# Fitting a minibinder to an acidic SseB domain

How does a binder cover hydrophobic patches and pair with exposed strand edges when they lie among carboxylates that prefer water? That is the problem posed by this SseB protein N-terminal domain-containing protein from Planctomycetota. All structures and outcomes here are computed predictions, and real binding may differ.

Target sequence: MTFQSHVQALDAAITERNAKEIRSILLGLDFVLINIDDEDEGDGDEESMGALTAEIEDADVLVAFSSEENAGLFVGEMGDLFSEEDEVQGFVVDGETLLEFLPEGFGLLINPETEFKQIIDPDLATEVLELGESE

Starting 66-residue minibinder: SVNVRLKFLPLPDEIIRMIKSGGSEKASFVVFKVNKKKKDAGLSEKERRKILEDRLAKLVEKILNR

Co-folded model of the target and the binder:
């Protein structure tokens, strides 16, 4: 129930492109990132830790989940499409850490493969990040 | 008409250290189980990646057309 209210508020803020409200909402949430290794090159045993991202048209987005339940739904349905293992690890980070991790020029794809899916395009995400820098 | 490609983004060393020091309430690992049915169907890695990319493309189209 509380999860649903945050989704509705975030959707409204994204629709209005209200970067201040988006930032406020994101900072109040925890997120799960999906751990993946580098694409199966296999040319070394170098352990790498990385997050699943996607290029949508000409824009990169970081894939993030606002609950472990939503991440579990995604991995359960889709995990064998990007991992050879029976289990996939994720990283739980708070919203502040998420925004620190988000590379310049990336958007956010939130809760894919759920009814709560949302996208913040790179320009809007940049506005969100810039609010934190000017403080 | 929406084109999607999956990509890998390496974590910055500072974030890796935060996760590996791992005891913090703000950074932890979780584990999720994978449904193996598509893997057991004999699909190649390229075919599996394409399926995921097509699925995400449809999802993005729904978001953009709402």
């Amino acid at each position: 129930m509380t999860f649903q209210s945050h989704v509705q508020a975030l959707d409204a803020a994204i629709t209005e492109r209200n970067a201040k409200e988006i930032r406020s909402i994101l900072l109040g949430l925890d997120f799960v990132l999906i751990n993946i290794d580098d694409e199966d090159e296999g040319d070394g045993d170098e352990e790498s830790m990385g997050a699943l991202t996607a290029e949508i048209e000409d824009a990169d987005v970081l894939v993030a989940f606002s609950s472990e339940e939503n991440a579990g739904l995604f991995v359960g349905e889709m995990g064998d499409l990007f991992s050879e293992e029976d289990e996939v690890q994720g990283f739980v980070v708070d919203g502040e850490t998420l925004l620190e991790f988000l590379p310049e020029g990336f958007g956010l794809l939130i809760n894919p493969e759920t009814e709560f899916k949302q996208i913040i395009d790179p320009d809007l995400a940049t506005e969100v990040l810039e609010l934190g820098e000017s403080e | 008409s929406v084109n999607v490609r999956l990509k890998f983004l390496p974590l910055p060393d500072e974030i890796i250290r935060m996760i590996k020091s791992g005891g913090s309430e703000k950074a932890s690992f979780v584990v999720f189980k994978v449904n193996k049915k598509k893997k057991d169907a004999g699909l190649s890695e390229k075919e599996r990646r394409k399926i995921l990319e097509d699925r995400l493309a449809k999802l993005v189209e729904k978001i953009l057309n709402r």

Each variant is built on and compared with the best design so far, and its changes carry forward only where stated. Target residues are labelled as such; all others belong to the binder.

## The acidic loops and their surroundings

Q: What does K36Y do in the loop after strand 2?

A: Predicted binding is about the same. The lysine's salt bridge to target D86 gives way to tyrosine packing against target G79 and E85, while nearby V34 loses some packing. The gains and losses may cancel.

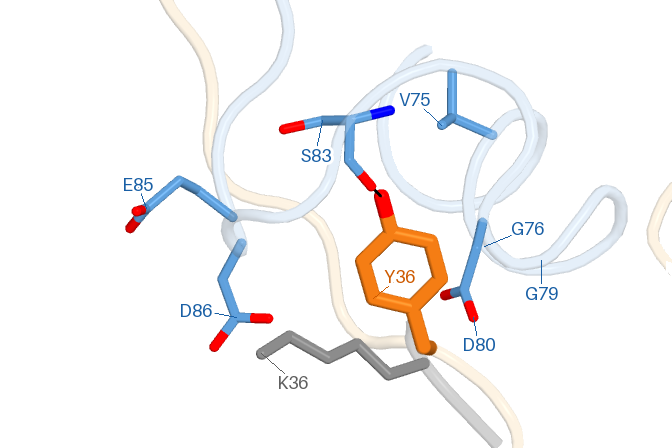
K36Y near target G79, E85 and D86, with the old binder laid onto the new pose, the old side chain gray, the new one orange and target residues blue. Dashes in these pictures mark polar contacts in a single prediction; the text follows the consensus of the predictions, so the two can differ.

Q: How does F8Q fare in strand 1?

A: It comes out ahead in the prediction and is kept. Phenylalanine lies against target I36, D37 and D38. Glutamine stays in that spot and adds hydrogen bonds to target S48 and the backbone of target I36. An amide probably suits this acidic loop better than a nonpolar ring.

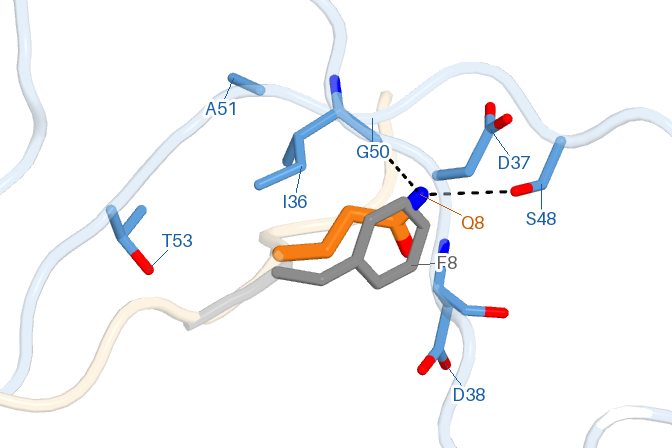
F8Q beside target I36, D37, D38 and S48.

Q: What about R5K in strand 1 with R49K in helix 2?

A: The calculation disfavors the pair. Position 5 retains its backbone bond to target E55 but loses the salt bridge. Position 49 trades contacts with target I36, D37, L81 and F82 for a salt bridge to target E39. Charge is conserved, so arginine's reach and broad hydrogen-bonding tip may matter at either site.

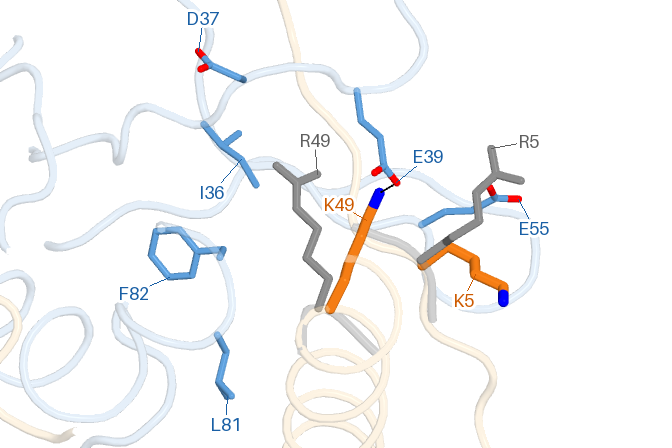
R5K and R49K with target I36, D37, E39 and E55.

Q: What follows from S28R in strand 2 and D40Y in the next loop?

A: Predicted binding is stronger, and both carry forward. R28 preserves the backbone bond to target V92, packs against it and forms a salt bridge with target E68. Y40 rests on target D80 and L81, where aspartate has no lasting contact. Both make the binder less negative or more positive, plausibly suiting this surface, but their contributions cannot be separated.

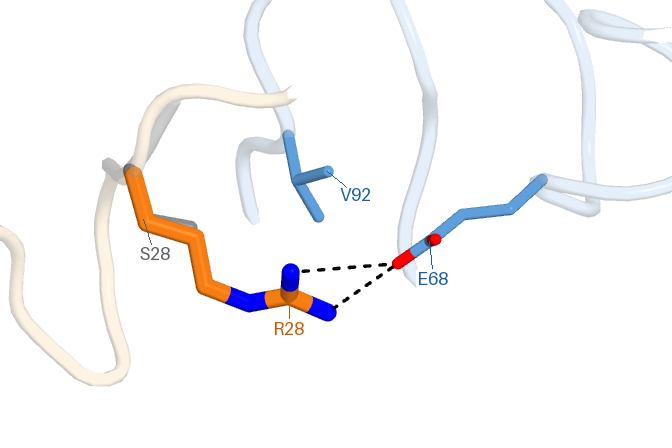
S28R with target E68 and V92.

Q: How do E25P, in a loop, and K33E, in strand 2, compare?

A: The prediction hardly moves. Neither residue at 25 engages the target steadily. K33 only grazes it, which may explain why glutamate is tolerated there despite sitting near target E87.

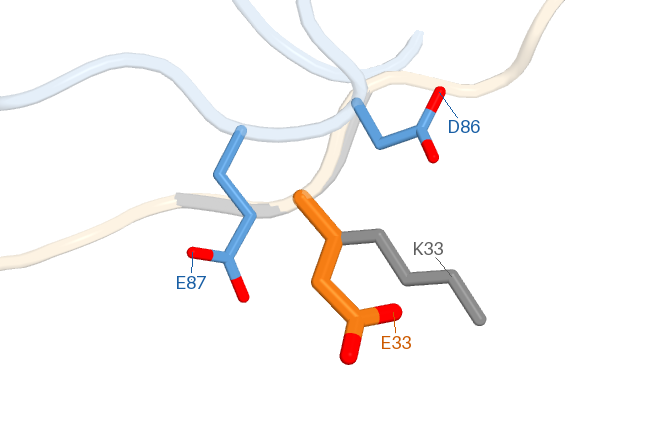
K33E near target D86 and E87.

## Helix 2 and the surface beneath it

Q: What happens with L52V in helix 2?

A: This change is expected to hurt. Valine touches target M78, L81 and F82 just as leucine does, so the partners alone do not explain it. The shorter side chain may fill this hydrophobic patch less well, and valine is also less suited to helices.

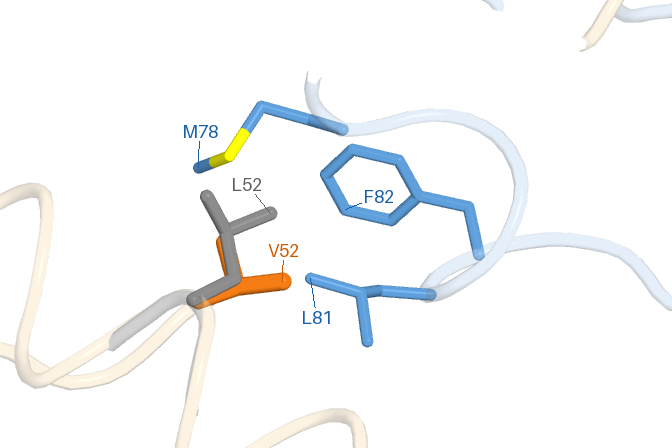
L52V against target M78, L81 and F82.

Q: And L6I in strand 1 with L59I in helix 2?

A: The calculation favors this variant, which becomes the best design so far. Position 6 still meets target L52, while position 59 keeps target P112 and E113 but leaves target K117. Nearby, R55 gains a salt bridge to target E77 and L56 reaches target F74. The helix may settle better, though neither change is tested alone.

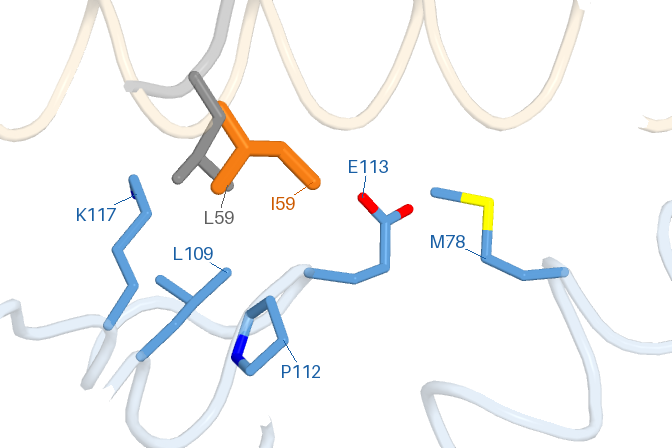
L59I near target P112, E113 and K117.

Q: What does the charge reversal K62E do in helix 2?

A: It leaves predicted binding level. Glutamate keeps the packing against target K117 and adds a salt bridge, whose benefit may be offset by the cost of shedding water.

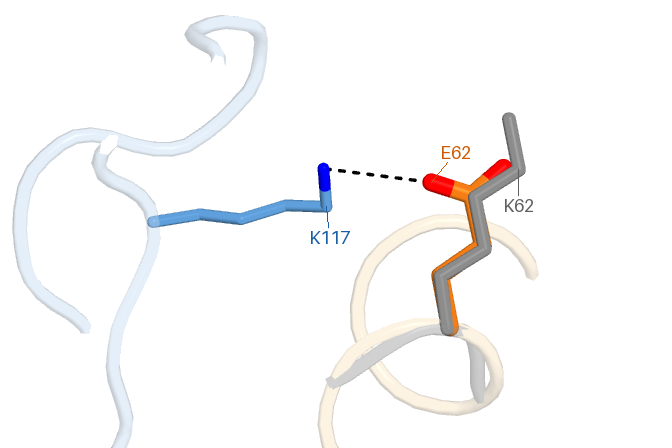
K62E beside target K117.

## Strand edges and flanking helices

Q: How do R28I in strand 2 and V34F just beyond it fare?

A: Together they fall behind in the prediction. I28 keeps the backbone bond to target V92 but loses the packing there and the salt bridge to target E68. F34 adds contacts with target V75, S83 and E85. Either the lost charge pair or the ring's bulk could be responsible.

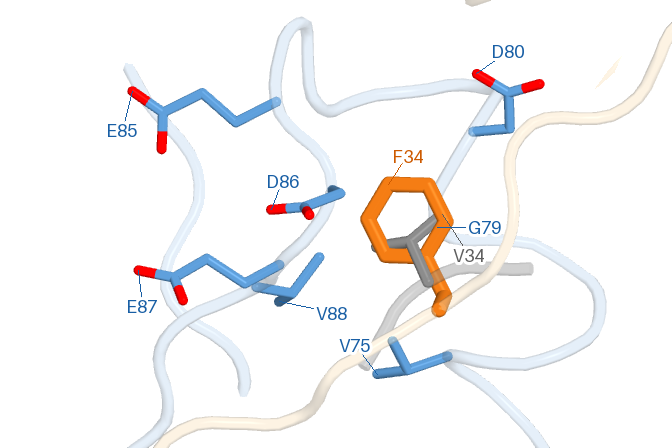
V34F among target V75, G79, E85 and D86.

Q: What comes of Q8R in strand 1 with K58E in helix 2?

A: The calculation shows no clear preference. Arginine retains glutamine's hydrogen bond to the backbone of target I36 and also reaches target D37 and S48. Position 58 has no steady partner either way, but R55 and L56 lose contacts, possibly offsetting the gains.

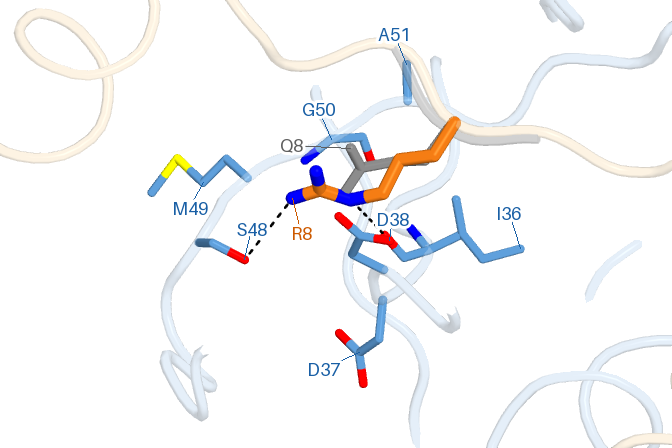
Q8R beside target I36, D37, D38 and S48.

Q: What if I16V in helix 1 accompanies K62E?

A: Little change in binding is expected. The smaller valine still reaches target M49, and E62 again pairs with target K117.

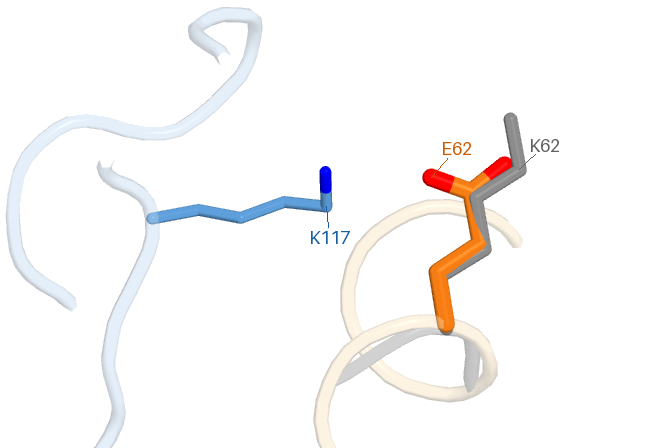
K62E with target K117.

Q: What is the effect of V34A, after strand 2?

A: Modelled binding stays much the same. Alanine gives up most of valine's packing but still touches target G79 and keeps the backbone bond to target D86. The main chain may matter more here than the side chain.

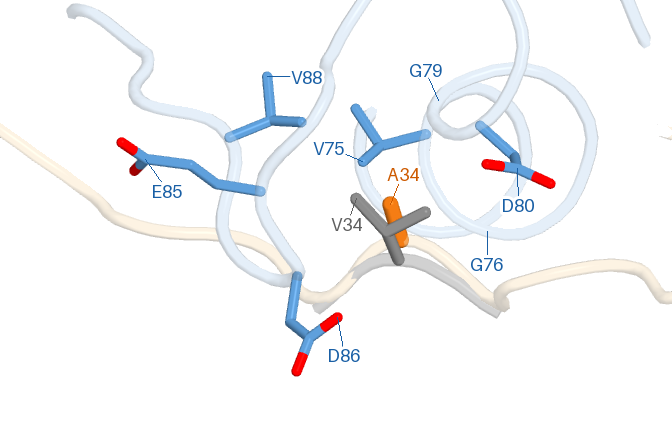
V34A near target G79, D86 and V88.

Q: And I19L in helix 1 together with K62E?

A: This variant ties in the prediction. Leucine loses target M49 but stays on target F91, apparently enough hydrophobic cover. The salt bridge from E62 to target K117 again brings no evident advantage.

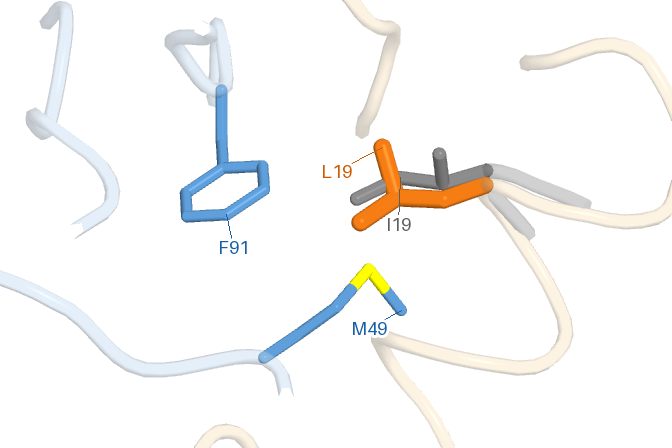
I19L with target M49 and F91.

Q: How does V4L in strand 1 combine with R55Q in helix 2?

A: Computed binding is essentially unchanged. Leucine packs against target A54 and I56, which valine only brushes. Glutamine stays on target M78 but forfeits the salt bridges to target E77 and E113. The effects may balance, or both may be small.

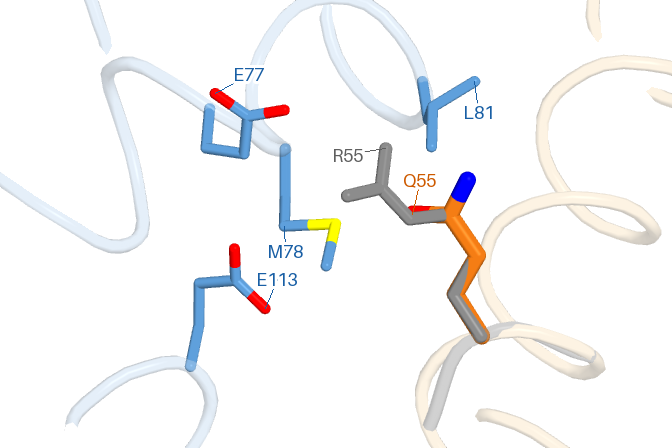
R55Q near target E77, M78 and E113.

## The paired strands and adjoining loops

Q: What does F29Y do in strand 2?

A: It makes no clear difference to the prediction. Both rings lie on target Q89 and F91. The hydroxyl adds a hydrogen bond to target Q89, perhaps merely replacing one to water.

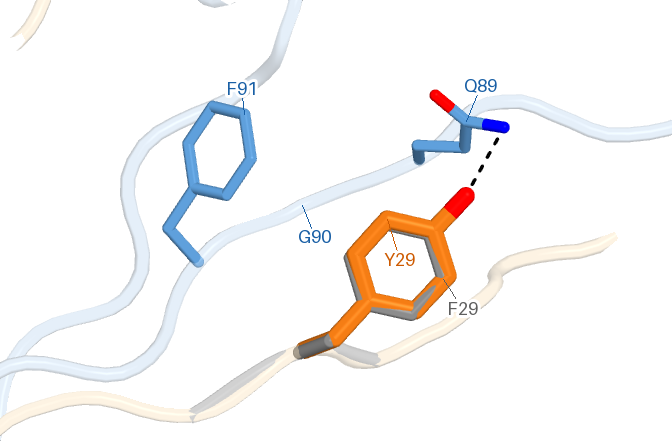
F29Y over target Q89, G90 and F91.

Q: What about the neighbouring strand 1 changes K7R and Q8E?

A: Predicted binding is weaker. Position 7 switches its salt bridge from target D60 to target E55, and R5 loses its own to that glutamate. E8 no longer bonds to the backbone of target I36 and brings negative charge near target D37. Repulsion is a plausible cause, although K7R may contribute.

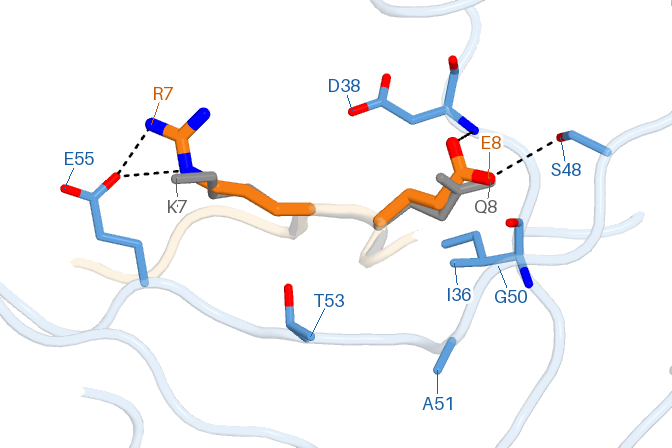
K7R and Q8E with target I36, D38, T53 and E55.

Q: What happens with L11F, after strand 1, and F32V in strand 2?

A: The variant comes out far behind in the prediction. F11 keeps leucine's partners and adds target L33 and G50. At position 32, valine retains target I34, A71 and V75 but loses target V32, E68 and G72. An underfilled pocket is a likely explanation, though crowding at 11 cannot be excluded.

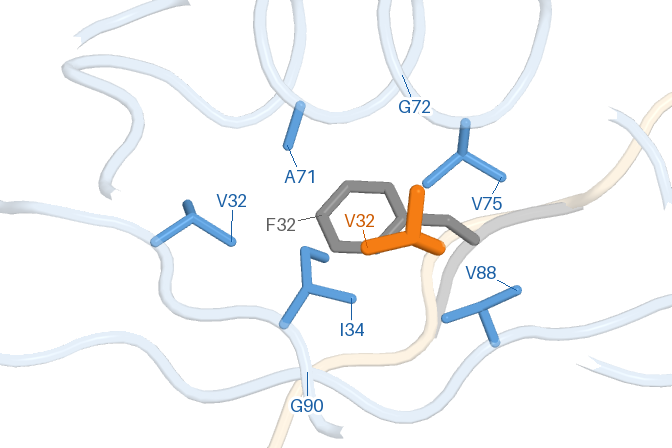
Binder F32V among target V32, I34, A71, G72 and V75.

Q: How do F29P in strand 2 and K36S in the following loop fare?

A: The calculation rates them about even with the best design so far. Proline loses the ring's packing on target Q89 and F91, and serine abandons lysine's contacts, including a salt bridge to target D80. The contacts do not explain why so much can be lost at so little cost.

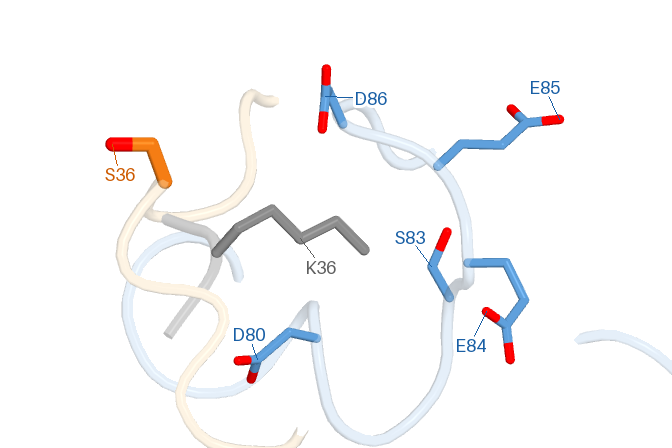
K36S near target D80, S83, E84, E85 and D86.

Q: What do I6Q and Q8S do in strand 1?

A: They are expected to hurt. Q6 sets a polar group against hydrophobic target L52. S8 hydrogen-bonds to target D38 but loses the bond to the backbone of target I36 and the packing on target G50. Polarity at 6, shorter reach at 8, or both may be the cause.

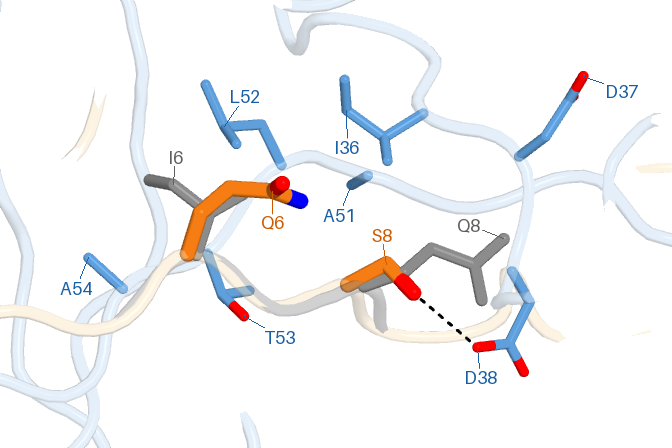
I6Q and Q8S with target I36, D38 and L52.

## The whole interface

The overall best design carries L6I, F8Q, S28R, D40Y and L59I, and it stands far ahead of the start in the prediction.

Its sequence: SVNVRIKQLPLPDEIIRMIKSGGSEKARFVVFKVNKKKKYAGLSEKERRKILEDRLAKIVEKILNR

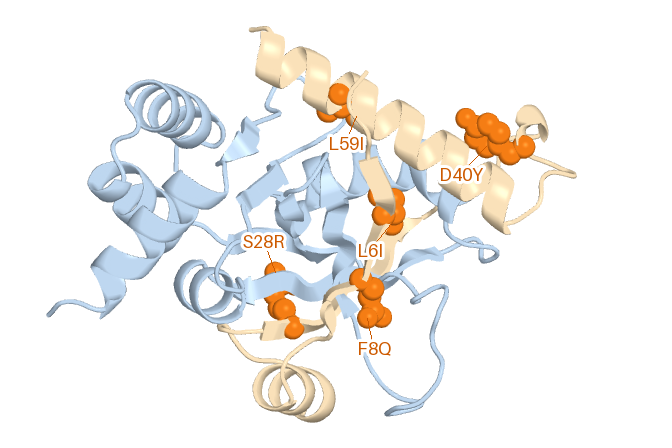
The final complex, with the target pale blue, the binder pale orange and side chains that differ from the start as orange spheres.

The predictions favor a binder whose strands pair with the target's backbone, one along target A51 to E55 and the other along target V88 to V92. Between the charges, they favor well-fitted hydrophobic side chains: leucine at 52 and, judging from paired changes, phenylalanine at 32, leucine at 11 and isoleucine at 6 and 59.

At the acidic rim, they favor a long hydrogen-bond donor at 8, with glutamine preferred to phenylalanine and arginine apparently tolerated. Paired changes also support arginine at 5, 28 and 49 and tyrosine at 40. Positions 29, 36 and 62 are permissive, and alanine suffices at 34, so an extra contact need not strengthen predicted binding.

The calculation argues against valine at 52, against the combinations that put an acidic or short side chain at 8 or a ring at 34, and above all against L11F with F32V.